Student: Let's go through a nanobody modelled against a peritrophin-1-like protein from the beetle Diorhabda; the sequence may be one domain of it. Both chains are numbered sequentially as shown.
Target: MGFDLKFIFLLSLFVLAVRSEEEAPKCTGRQEYFPSTSDCTKYWQCTPTGQPILRECPDRLVYDSFHNMCNYKSVAGCKTN
Starting nanobody: QVKLEESGGGLVQAGGSLRLSCAASGSVSGLSVMGWFRQAPGKEREFVADIDLGGGRKYYADSVKGRFTIYRDNYKNTVYLQMNSLKPEDTAVYYCNAQNFPRGESYWGQGTQVTVSS

A model of the two together, with the target as the first chain:
Amino acid sequence: MGFDLKFIFLLSLFVLAVRSEEEAPKCTGRQEYFPSTSDCTKYWQCTPTGQPILRECPDRLVYDSFHNMCNYKSVAGCKTN
Amino acid sequence: QVKLEESGGGLVQAGGSLRLSCAASGSVSGLSVMGWFRQAPGKEREFVADIDLGGGRKYYADSVKGRFTIYRDNYKNTVYLQMNSLKPEDTAVYYCNAQNFPRGESYWGQGTQVTVSS
Repeated sequence: MGFDLKFIFLLSLFVLAVRSEEEAPKCTGRQEYFPSTSDCTKYWQCTPTGQPILRECPDRLVYDSFHNMCNYKSVAGCKTN
Repeated sequence: QVKLEESGGGLVQAGGSLRLSCAASGSVSGLSVMGWFRQAPGKEREFVADIDLGGGRKYYADSVKGRFTIYRDNYKNTVYLQMNSLKPEDTAVYYCNAQNFPRGESYWGQGTQVTVSS
């Protein structure tokens, strides 16, 4: 049985796209906020019912895990490229 | 210190629409997020949608994406939930929730019943 090479390539691209997604933290009720591991401008917030939501800071601000707020990059520090 | 008043619930046929309203009053200057949760009988209260009051970004549960739209009143501390293409599984008491950052406090309304008949 021959397979279409285009189908095989499309399947590979789909798998790569899925793998780029960051894994959500576990909300145990002890910590409400977590920094994003892949994007300094994003952070996870646990809802009151324990569901993690990936949120984004406005404009060019980055998440400051020490103050649990969106802050200037010069204060919060960000090592993303 | 924050009071939440919901309205707009009711009985609607499957495929129909409803709009919920939640008005916040009291010490509202510290609120960072407002939104909606729902609870069906015998189930846990679950997230539906919310809006970040600072930047205006909106977040939805997967089960309501494309059908529900949350938005805020530009003038007051009021948020709305437009619910379209309603299904019987959307039947629940809908609770408004507001969150005060950085204290980590949240406030709940008394709830409004939404019933979707088949």
How does the starting design sit?

Tutor: Everything here, structures and binding effects alike, is computed, and nothing has been measured. In the model, the nanobody lies along the target's strands and nearby loops, using its framework as well as its loops. In CDR2, Asp50 forms a salt bridge with target Arg55, and Arg57 forms one with target Glu56. Tyr59, also in CDR2, lies against target Ile53 and Arg55, and its side chain hydrogen-bonds to the backbone of Glu56.

In CDR3, Gln99 hydrogen-bonds to target Gln45 and touches Pro48, while Phe101 covers target Tyr33, Asn68 and Met69. Framework residues Phe37, Arg45, Phe47 and Trp108 fill the middle, around target Thr47, Pro48 and Thr49, with Phe47 reaching Gln51 and Ile53. This design is the first incumbent.

Student: Take p.Val33Leu in CDR1 with p.Phe101Leu in CDR3. How does that mutant fare?

Tutor: It is superior by the score and becomes the incumbent. Val33 only grazes target Arg55, whereas Leu33 rests firmly against it, probably because the longer side chain reaches further. Leu101 gives up Phe101's contacts with Tyr33, Asn68 and Met69 and sits against Gln45 instead. Nearby, the backbone of Pro102 now hydrogen-bonds to target Tyr33, and that of Gly104 to Gln31. The two mutations arrive together, so neither can claim the gain.

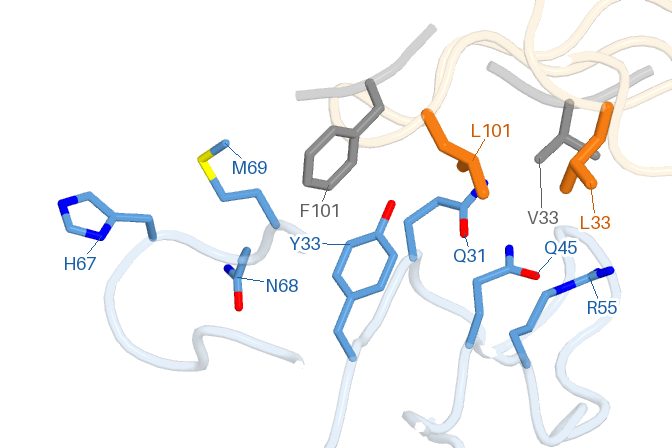
Close-up of p.Phe101Leu and p.Val33Leu, with the old side chains gray, the new ones orange and target residues including Tyr33, Gln45 and Arg55 blue. Each close-up shows one of several predicted models, with close polar atoms joined by dashes; the text follows the consensus of the predictions, so the two can differ.

Student: Next come p.Gly55Ser and p.Arg57His in CDR2, plus p.Gly104Asn in CDR3. What do they do?

Tutor: Predicted binding is stronger, and this triple mutant is the new incumbent. Arg57's salt bridge with target Glu56 disappears, but His57 still touches Glu56 and its side chain hydrogen-bonds to that residue's backbone. Asn104 replaces a backbone hydrogen bond to Gln31 with side-chain contact. Ser55, like Gly55, has no steady contact with the target.

Around them, Ser106 settles on Pro48, while Leu101 slips to brushing Gln31, Tyr33 and Gln45. The contacts show losses as well as gains, so they don't settle which mutation helps.

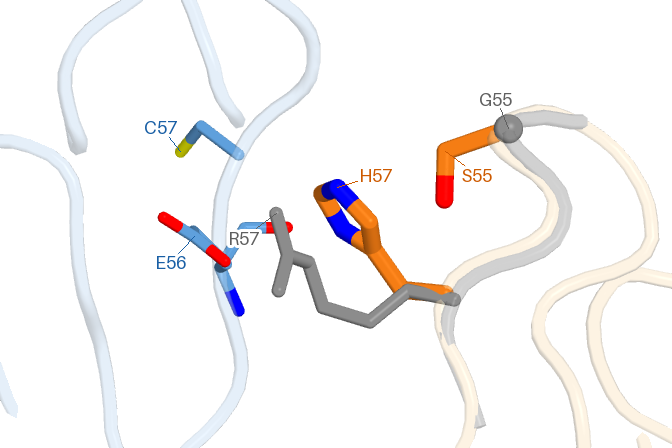
Close-up of p.Arg57His and p.Gly55Ser, with target residues Glu56 and Cys57.

Student: Starting from that incumbent, what about p.Asp50Tyr in CDR2 with p.Leu101Tyr in CDR3?

Tutor: This mutant is computed to be strongly unfavorable, so the incumbent stays. Asp50 holds the salt bridge with target Arg55, while Leu101 has only light contacts. The model finds no placement it trusts for the mutant, so new contacts can't be read. A likely factor is that tyrosine lacks the negative charge that pairs with Arg55, though p.Leu101Tyr may contribute.

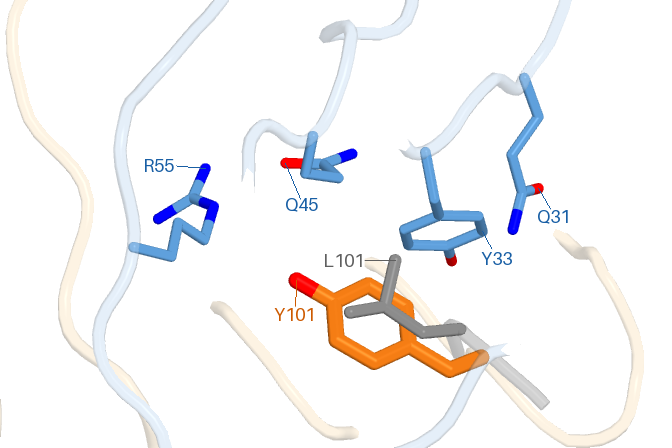
Close-up of p.Leu101Tyr laid onto the earlier design's pose, with target residues Gln31, Tyr33, Gln45 and Arg55.

Student: And p.Leu33Glu in CDR1, p.His57Arg in CDR2 and p.Asn97Leu in CDR3, all together?

Tutor: Far inferior by the score; the incumbent is kept. Leu33 lies against target Arg55, His57 bonds to the backbone of Glu56, and Asn97 merely skims Pro48. No reliable pose emerges for the mutant. Glu33 could in principle attract Arg55, yet the prediction shows no benefit from it. With three changes and no trusted structure, the cause stays open.

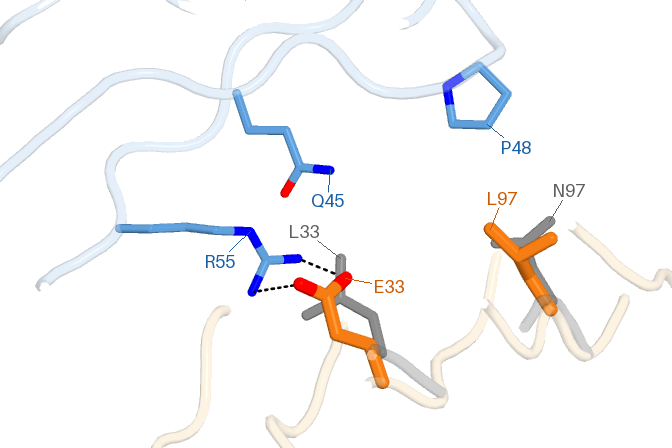
Close-up of p.Leu33Glu and p.Asn97Leu, with target residues Gln45, Pro48 and Arg55.

Student: How about p.His57Ser in CDR2, with p.Gln99Met and p.Glu105Gln in CDR3?

Tutor: Predicted binding is much weaker, and the mutant is dropped. In the incumbent, His57 touches Glu56 and bonds to its backbone, Gln99 hydrogen-bonds to target Gln45 while touching Pro48, and Glu105 only grazes Gln31. The mutant's placement is too uncertain to show what replaces these. One plausible reason is that methionine, being nonpolar, can't replace glutamine's hydrogen bond to Gln45, but the trial doesn't isolate it.

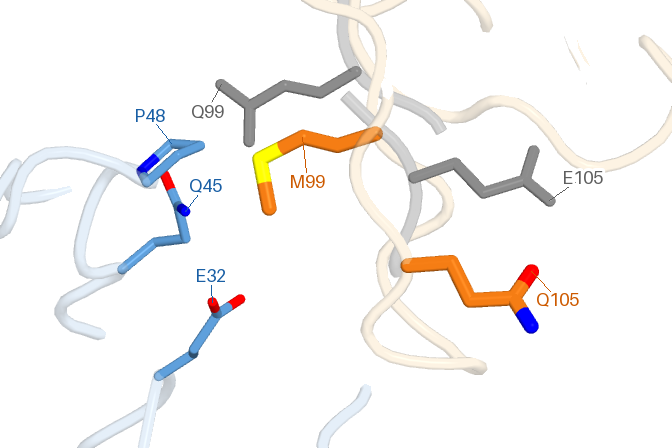
Close-up of p.Gln99Met and p.Glu105Gln, with target residues Glu32, Gln45 and Pro48.

Student: Now two larger aromatic side chains in CDR3: p.Leu101Phe and p.Ser106Tyr.

Tutor: That pair is inferior by the score, though not drastically, and the incumbent remains. Phe101 makes firmer contact with target Tyr33 and Gln45 than Leu101 does, and Tyr106 stays on Pro48 as Ser106 did. The framework shifts, however: Phe47 now touches Gln51 but loses its backbone hydrogen bond to it, and Trp108 leaves Thr49. Perhaps the added bulk disturbs this neighboring packing, so extra contact in one place doesn't pay overall.

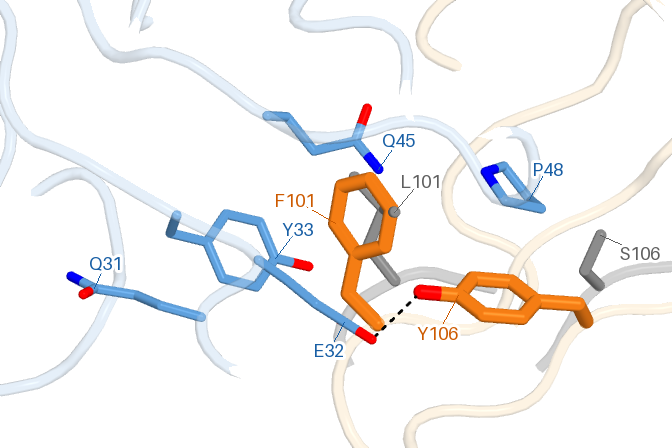
Close-up of p.Leu101Phe and p.Ser106Tyr, with target residues including Gln31, Tyr33, Gln45 and Pro48.

Student: What if the charge at 50 is kept, using p.Asp50Glu in CDR2 with p.Asn104Gln in CDR3?

Tutor: The mutant is still computed to be highly unfavorable, and the incumbent holds. Oddly, the listed contacts survive: Glu50 keeps the salt bridge with target Arg55, and Gln104 still rests on Gln31. Both new side chains are one carbon longer, which may fit less well, but the contacts themselves don't explain so large a drop.

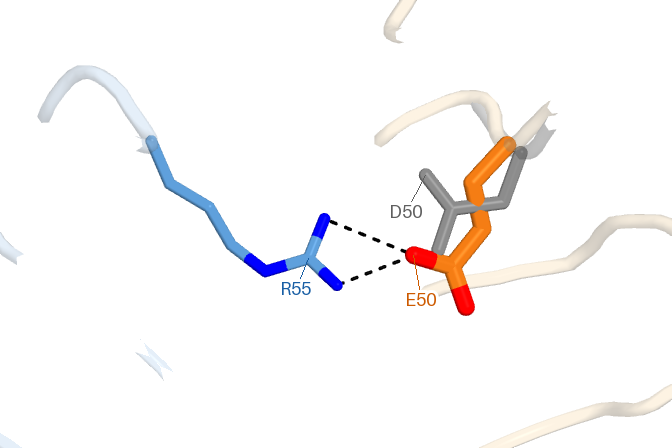
Close-up of p.Asp50Glu, with target residue Arg55.

Student: Then p.Tyr59Leu in CDR2 and p.Glu105Gln in CDR3?

Tutor: Far inferior by the score, so nothing is carried forward. Tyr59 touches target Ile53 and Arg55 and bonds to the backbone of Glu56; Leu59 keeps only the contact with Arg55. Leucine has no polar group to make that bond. His57 also loses its hold on Glu56, and Asn104 comes away from Gln31. Gln105 makes no steady contact, but Glu105 offers little to lose.

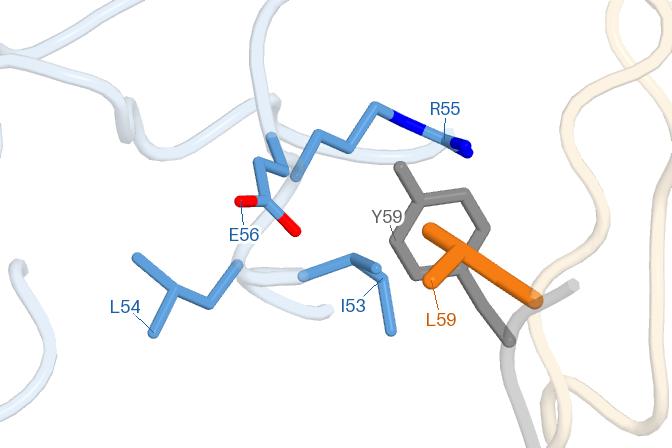
Close-up of p.Tyr59Leu, with target residues Ile53, Leu54, Arg55 and Glu56.

Student: Consider p.Leu33Val in CDR1, p.Tyr59Arg in CDR2 and p.Leu101Met in CDR3.

Tutor: Predicted binding is far weaker, and the incumbent stays in place. Leu33 and Tyr59 both lie against target Arg55, with Leu101 lightly placed near Gln31, Tyr33 and Gln45. The mutant has no dependable pose. Arg59 would put a positive charge near the positive Arg55, a likely source of repulsion, but the other two mutations may matter too.

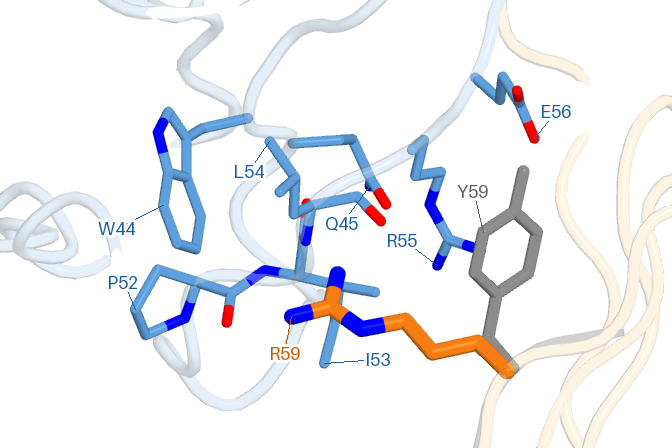
Close-up of p.Tyr59Arg laid onto the earlier design's pose, with target residues including Ile53, Arg55 and Glu56.

Student: What about p.Tyr59Ile in CDR2 with p.Leu101His in CDR3?

Tutor: This one is computed to be very unfavorable and is set aside. Ile59 keeps Tyr59's contacts with target Ile53 and Arg55 but not its hydrogen bond to the backbone of Glu56, which a purely greasy side chain can't make. His101 gains a hydrogen bond to Tyr33. Meanwhile, His57 loses its contacts with Glu56, and Asn104 loses Gln31. The new bond evidently doesn't make up for the rest.

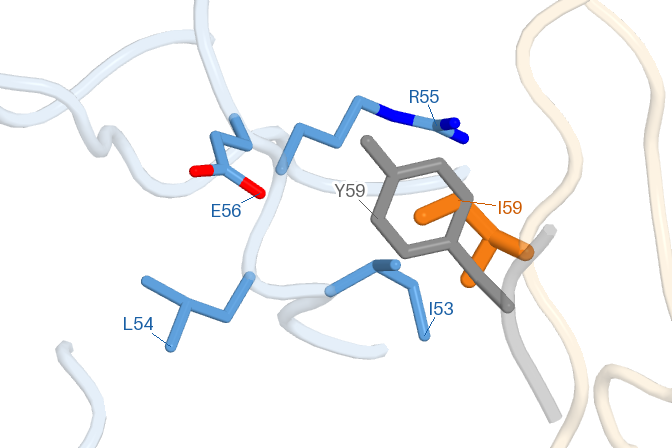
Close-up of p.Tyr59Ile, with target residues Ile53, Leu54, Arg55 and Glu56.

Student: And a small polar side chain there: p.Tyr59Ser, alongside p.Ser106Gln in CDR3?

Tutor: The score again puts the mutant far below the incumbent, which stands. Tyr59's contacts are as before, and Ser106 sits on target Pro48. The model can't place the mutant with confidence. Serine is polar but much smaller than tyrosine, so it probably can't cover Ile53 and Arg55 as well; the part played by Gln106 is unknown.

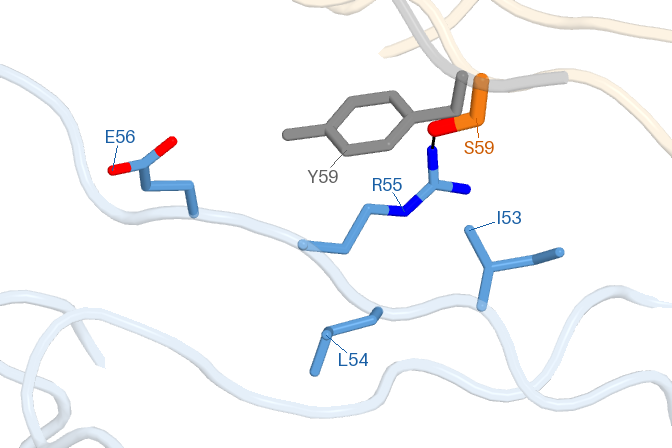
Close-up of p.Tyr59Ser, with target residues Ile53, Leu54, Arg55 and Glu56.

Student: Try three in CDR3: p.Leu101Phe, p.Asn104Gly and p.Ser106Ala.

Tutor: Predicted binding is weaker, by a moderate rather than a large step, and the incumbent remains. Phe101 reaches target Tyr33 and Met69, and Ala106 stays on Pro48. Gly104, with no side chain to offer, loses Asn104's contact with Gln31. Elsewhere Phe47 gains Gln51 and Ser55 gains Pro58, while Trp108 leaves Thr49. The missing contact at 104 may contribute, but the three changes can't be separated.

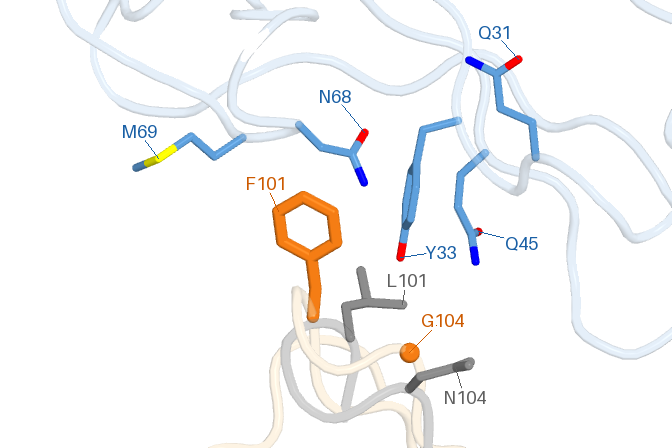
Close-up of p.Leu101Phe and p.Asn104Gly, with target residues including Gln31, Tyr33, Asn68 and Met69.

Student: What happens with p.Asp50Tyr in CDR2 and p.Asn104His in CDR3?

Tutor: It is far inferior by the score, and the incumbent is unchanged. Asp50's salt bridge with target Arg55 and Asn104's contact with Gln31 are both at stake, and no trustworthy pose shows what becomes of them. Loss of the negative charge at 50 is again a reasonable suspect, with His104 as a possible accomplice.

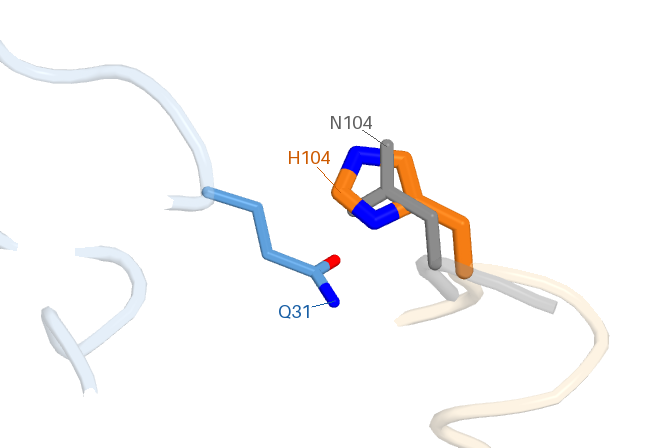
Close-up of p.Asn104His laid onto the earlier design's pose, with target residue Gln31.

Student: Now p.Tyr59Gln in CDR2, with p.Leu101Asn and p.Asn104Ser in CDR3.

Tutor: Computed to be strongly unfavorable, so it goes no further, despite several new hydrogen bonds. Gln59 touches target Ile53 and bonds to the backbone of Leu54, but loses Arg55 and the bond to Glu56. Asn101 bonds to Tyr33, and its backbone to Gln31; Ser104 also bonds to Gln31. His57 loses its bond to the backbone of Glu56. Glutamine is polar but not aromatic, so it may replace only part of what tyrosine provides.

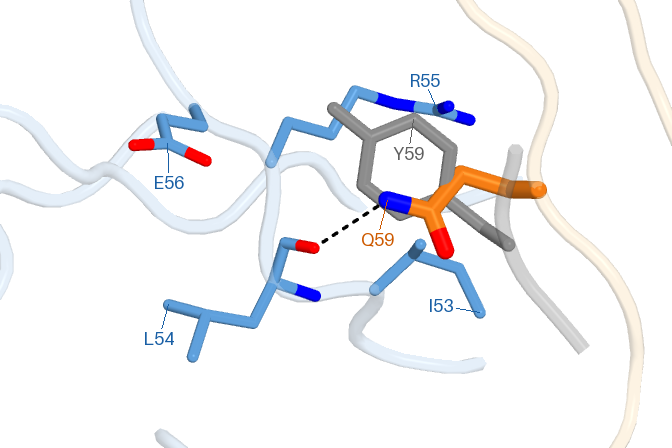
Close-up of p.Tyr59Gln, with target residues Ile53, Leu54, Arg55 and Glu56.

Student: How do p.Asn97Lys, p.Leu101Asp and p.Asn104Gly, all in CDR3, turn out?

Tutor: Predicted binding is much weaker, and the incumbent is retained. Asn97 and Leu101 have only slight contacts to lose, whereas Asn104 rests on target Gln31. The mutant's pose is unreliable. The set adds two charges and removes a side chain, any of which might hurt; the contacts don't say which.

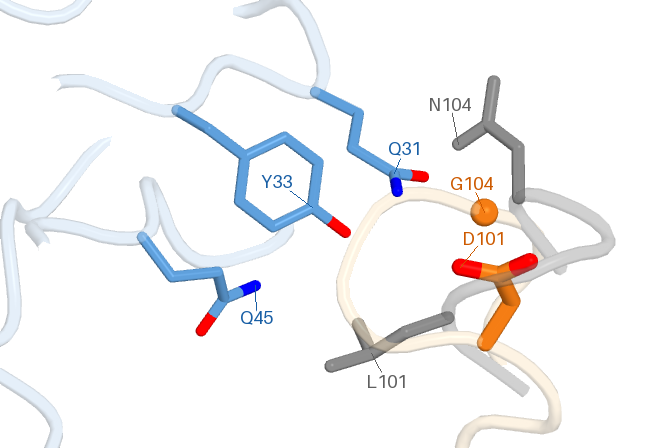
Close-up of p.Leu101Asp and p.Asn104Gly laid onto the earlier design's pose, with target residues Gln31, Tyr33 and Gln45.

Student: Then p.Leu33Ile in CDR1, with p.Leu101Gln and p.Ser106Arg in CDR3?

Tutor: Inferior by the score, though not among the steepest drops; the incumbent stays. Ile33 still lies on target Arg55, Gln101 hydrogen-bonds to Gln45, and Arg106 keeps Pro48 while adding a salt bridge with Glu32, its opposite in charge. Phe37 gains Pro48 and Phe47 gains Thr47. Against that, His57 loses its bond to the backbone of Glu56, Gln99 loses Pro48, and Asn104 loses Gln31. Those losses may outweigh the new contacts.

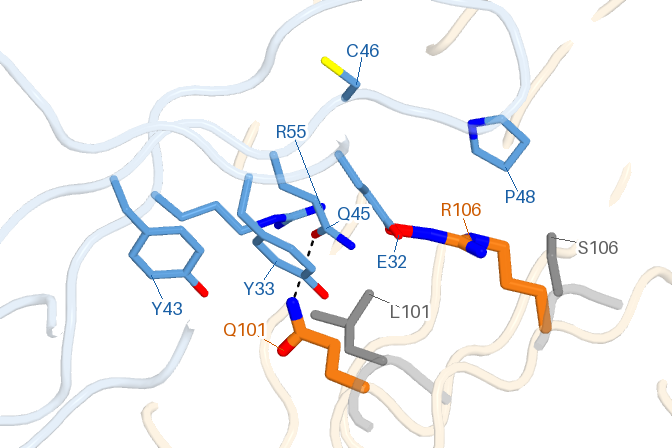
Close-up of p.Ser106Arg and p.Leu101Gln, with target residues including Glu32, Gln45, Pro48 and Arg55.

Student: What about the close relative p.Tyr59Phe in CDR2, paired with p.Leu101Pro in CDR3?

Tutor: The mutant is far inferior by the score and isn't adopted. Phenylalanine keeps the aromatic ring but lacks the hydroxyl, so it can't make Tyr59's side-chain hydrogen bond to the backbone of Glu56. That may matter, but proline at 101 could also stiffen the loop, and no confident structure separates the two.

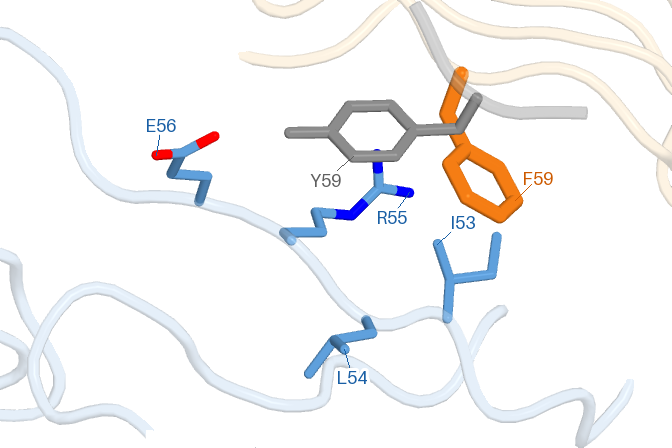
Close-up of p.Tyr59Phe, with target residues Ile53, Leu54, Arg55 and Glu56.

Student: Take p.Tyr59Leu again, this time with p.Leu101Val and p.Asn104Arg in CDR3.

Tutor: Predicted binding is far weaker, and the incumbent holds. Here Leu59 touches both target Ile53 and Arg55, yet the hydrogen bond to the backbone of Glu56 is gone, as are His57's contacts with Glu56. Val101 sits on Tyr33, and Arg104 only skims Gln31, Tyr33 and Asn68. Keeping the greasy contacts at 59 doesn't rescue the mutant, which suggests the polar bond counts too.

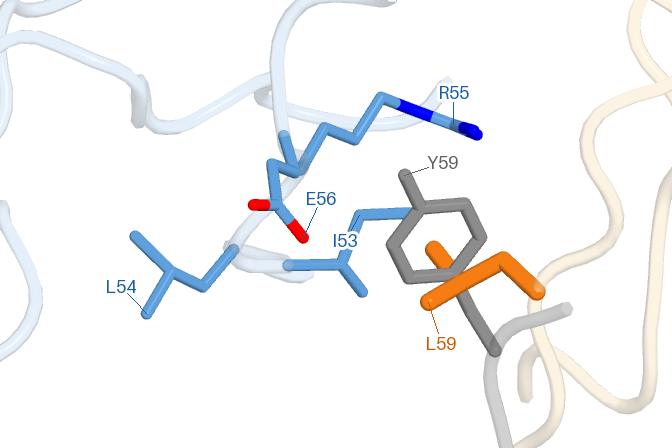
Close-up of p.Tyr59Leu, with target residues Ile53, Leu54, Arg55 and Glu56.

Student: And p.Asp50Tyr in CDR2 with p.Ser106Asn in CDR3?

Tutor: Strongly unfavorable by computation, so the incumbent is kept. Asp50 pairs with target Arg55 and Ser106 rests on Pro48; the mutant has no pose firm enough to compare. The lost charge at 50 is the likelier problem, since other replacements at 106 keep their contact with Pro48, but that remains an inference.

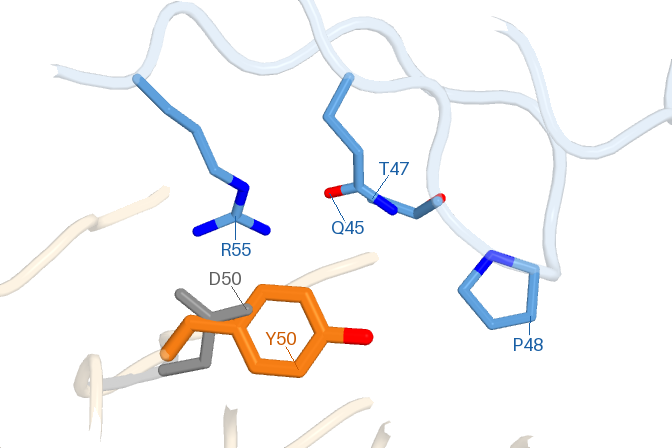
Close-up of p.Asp50Tyr laid onto the earlier design's pose, with target residues Gln45, Thr47, Pro48 and Arg55.

Student: Which design stands at the end?

Tutor: The incumbent from the triple mutant p.Gly55Ser, p.Arg57His and p.Gly104Asn, which also carries p.Val33Leu and p.Phe101Leu. It is far superior to the start by the score, with moderate confidence in its modelled interface.
Final design: QVKLEESGGGLVQAGGSLRLSCAASGSVSGLSLMGWFRQAPGKEREFVADIDLGSGHKYYADSVKGRFTIYRDNYKNTVYLQMNSLKPEDTAVYYCNAQNLPRNESYWGQGTQVTVSS

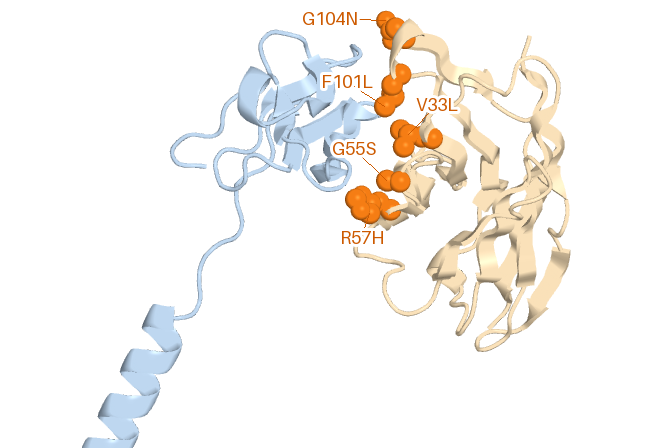
The whole final complex, with the target pale blue, the binder pale orange and the side chains that differ from the start shown as orange spheres.

Student: So what does this target want from a binder?

Tutor: The predictions favor a negative charge at binder position 50, facing target Arg55, and aspartate in particular: tyrosine fails in every pairing, and glutamate fares badly even with its salt bridge intact, though always alongside another mutation. They also favor tyrosine at 59, which combines contact with Ile53 and Arg55 and a hydrogen bond to the backbone of Glu56. Greasy, small, polar and charged replacements all do much worse there, again never alone.

At 33, a greasy side chain against Arg55 suits the model; leucine is in the best design, and glutamate is in a poor one. At 57, histidine bonded to the backbone of Glu56 looks useful, while 99 seems to need a polar side chain such as glutamine for Gln45. Asn104 against Gln31 and a small Ser106 on Pro48 belong to the best design, and no mutant changing either does better. The framework residues Phe37, Arg45, Phe47 and Trp108 line the middle and are never mutated, so their importance is untested.

Position 101 is the least clear. Leucine touches little, yet neither larger nor more polar replacements improve the prediction, even when they add contacts. The broader caution is to avoid trading the Arg55 and Glu56 contacts for new ones elsewhere, and not to judge a mutant by its contact list alone.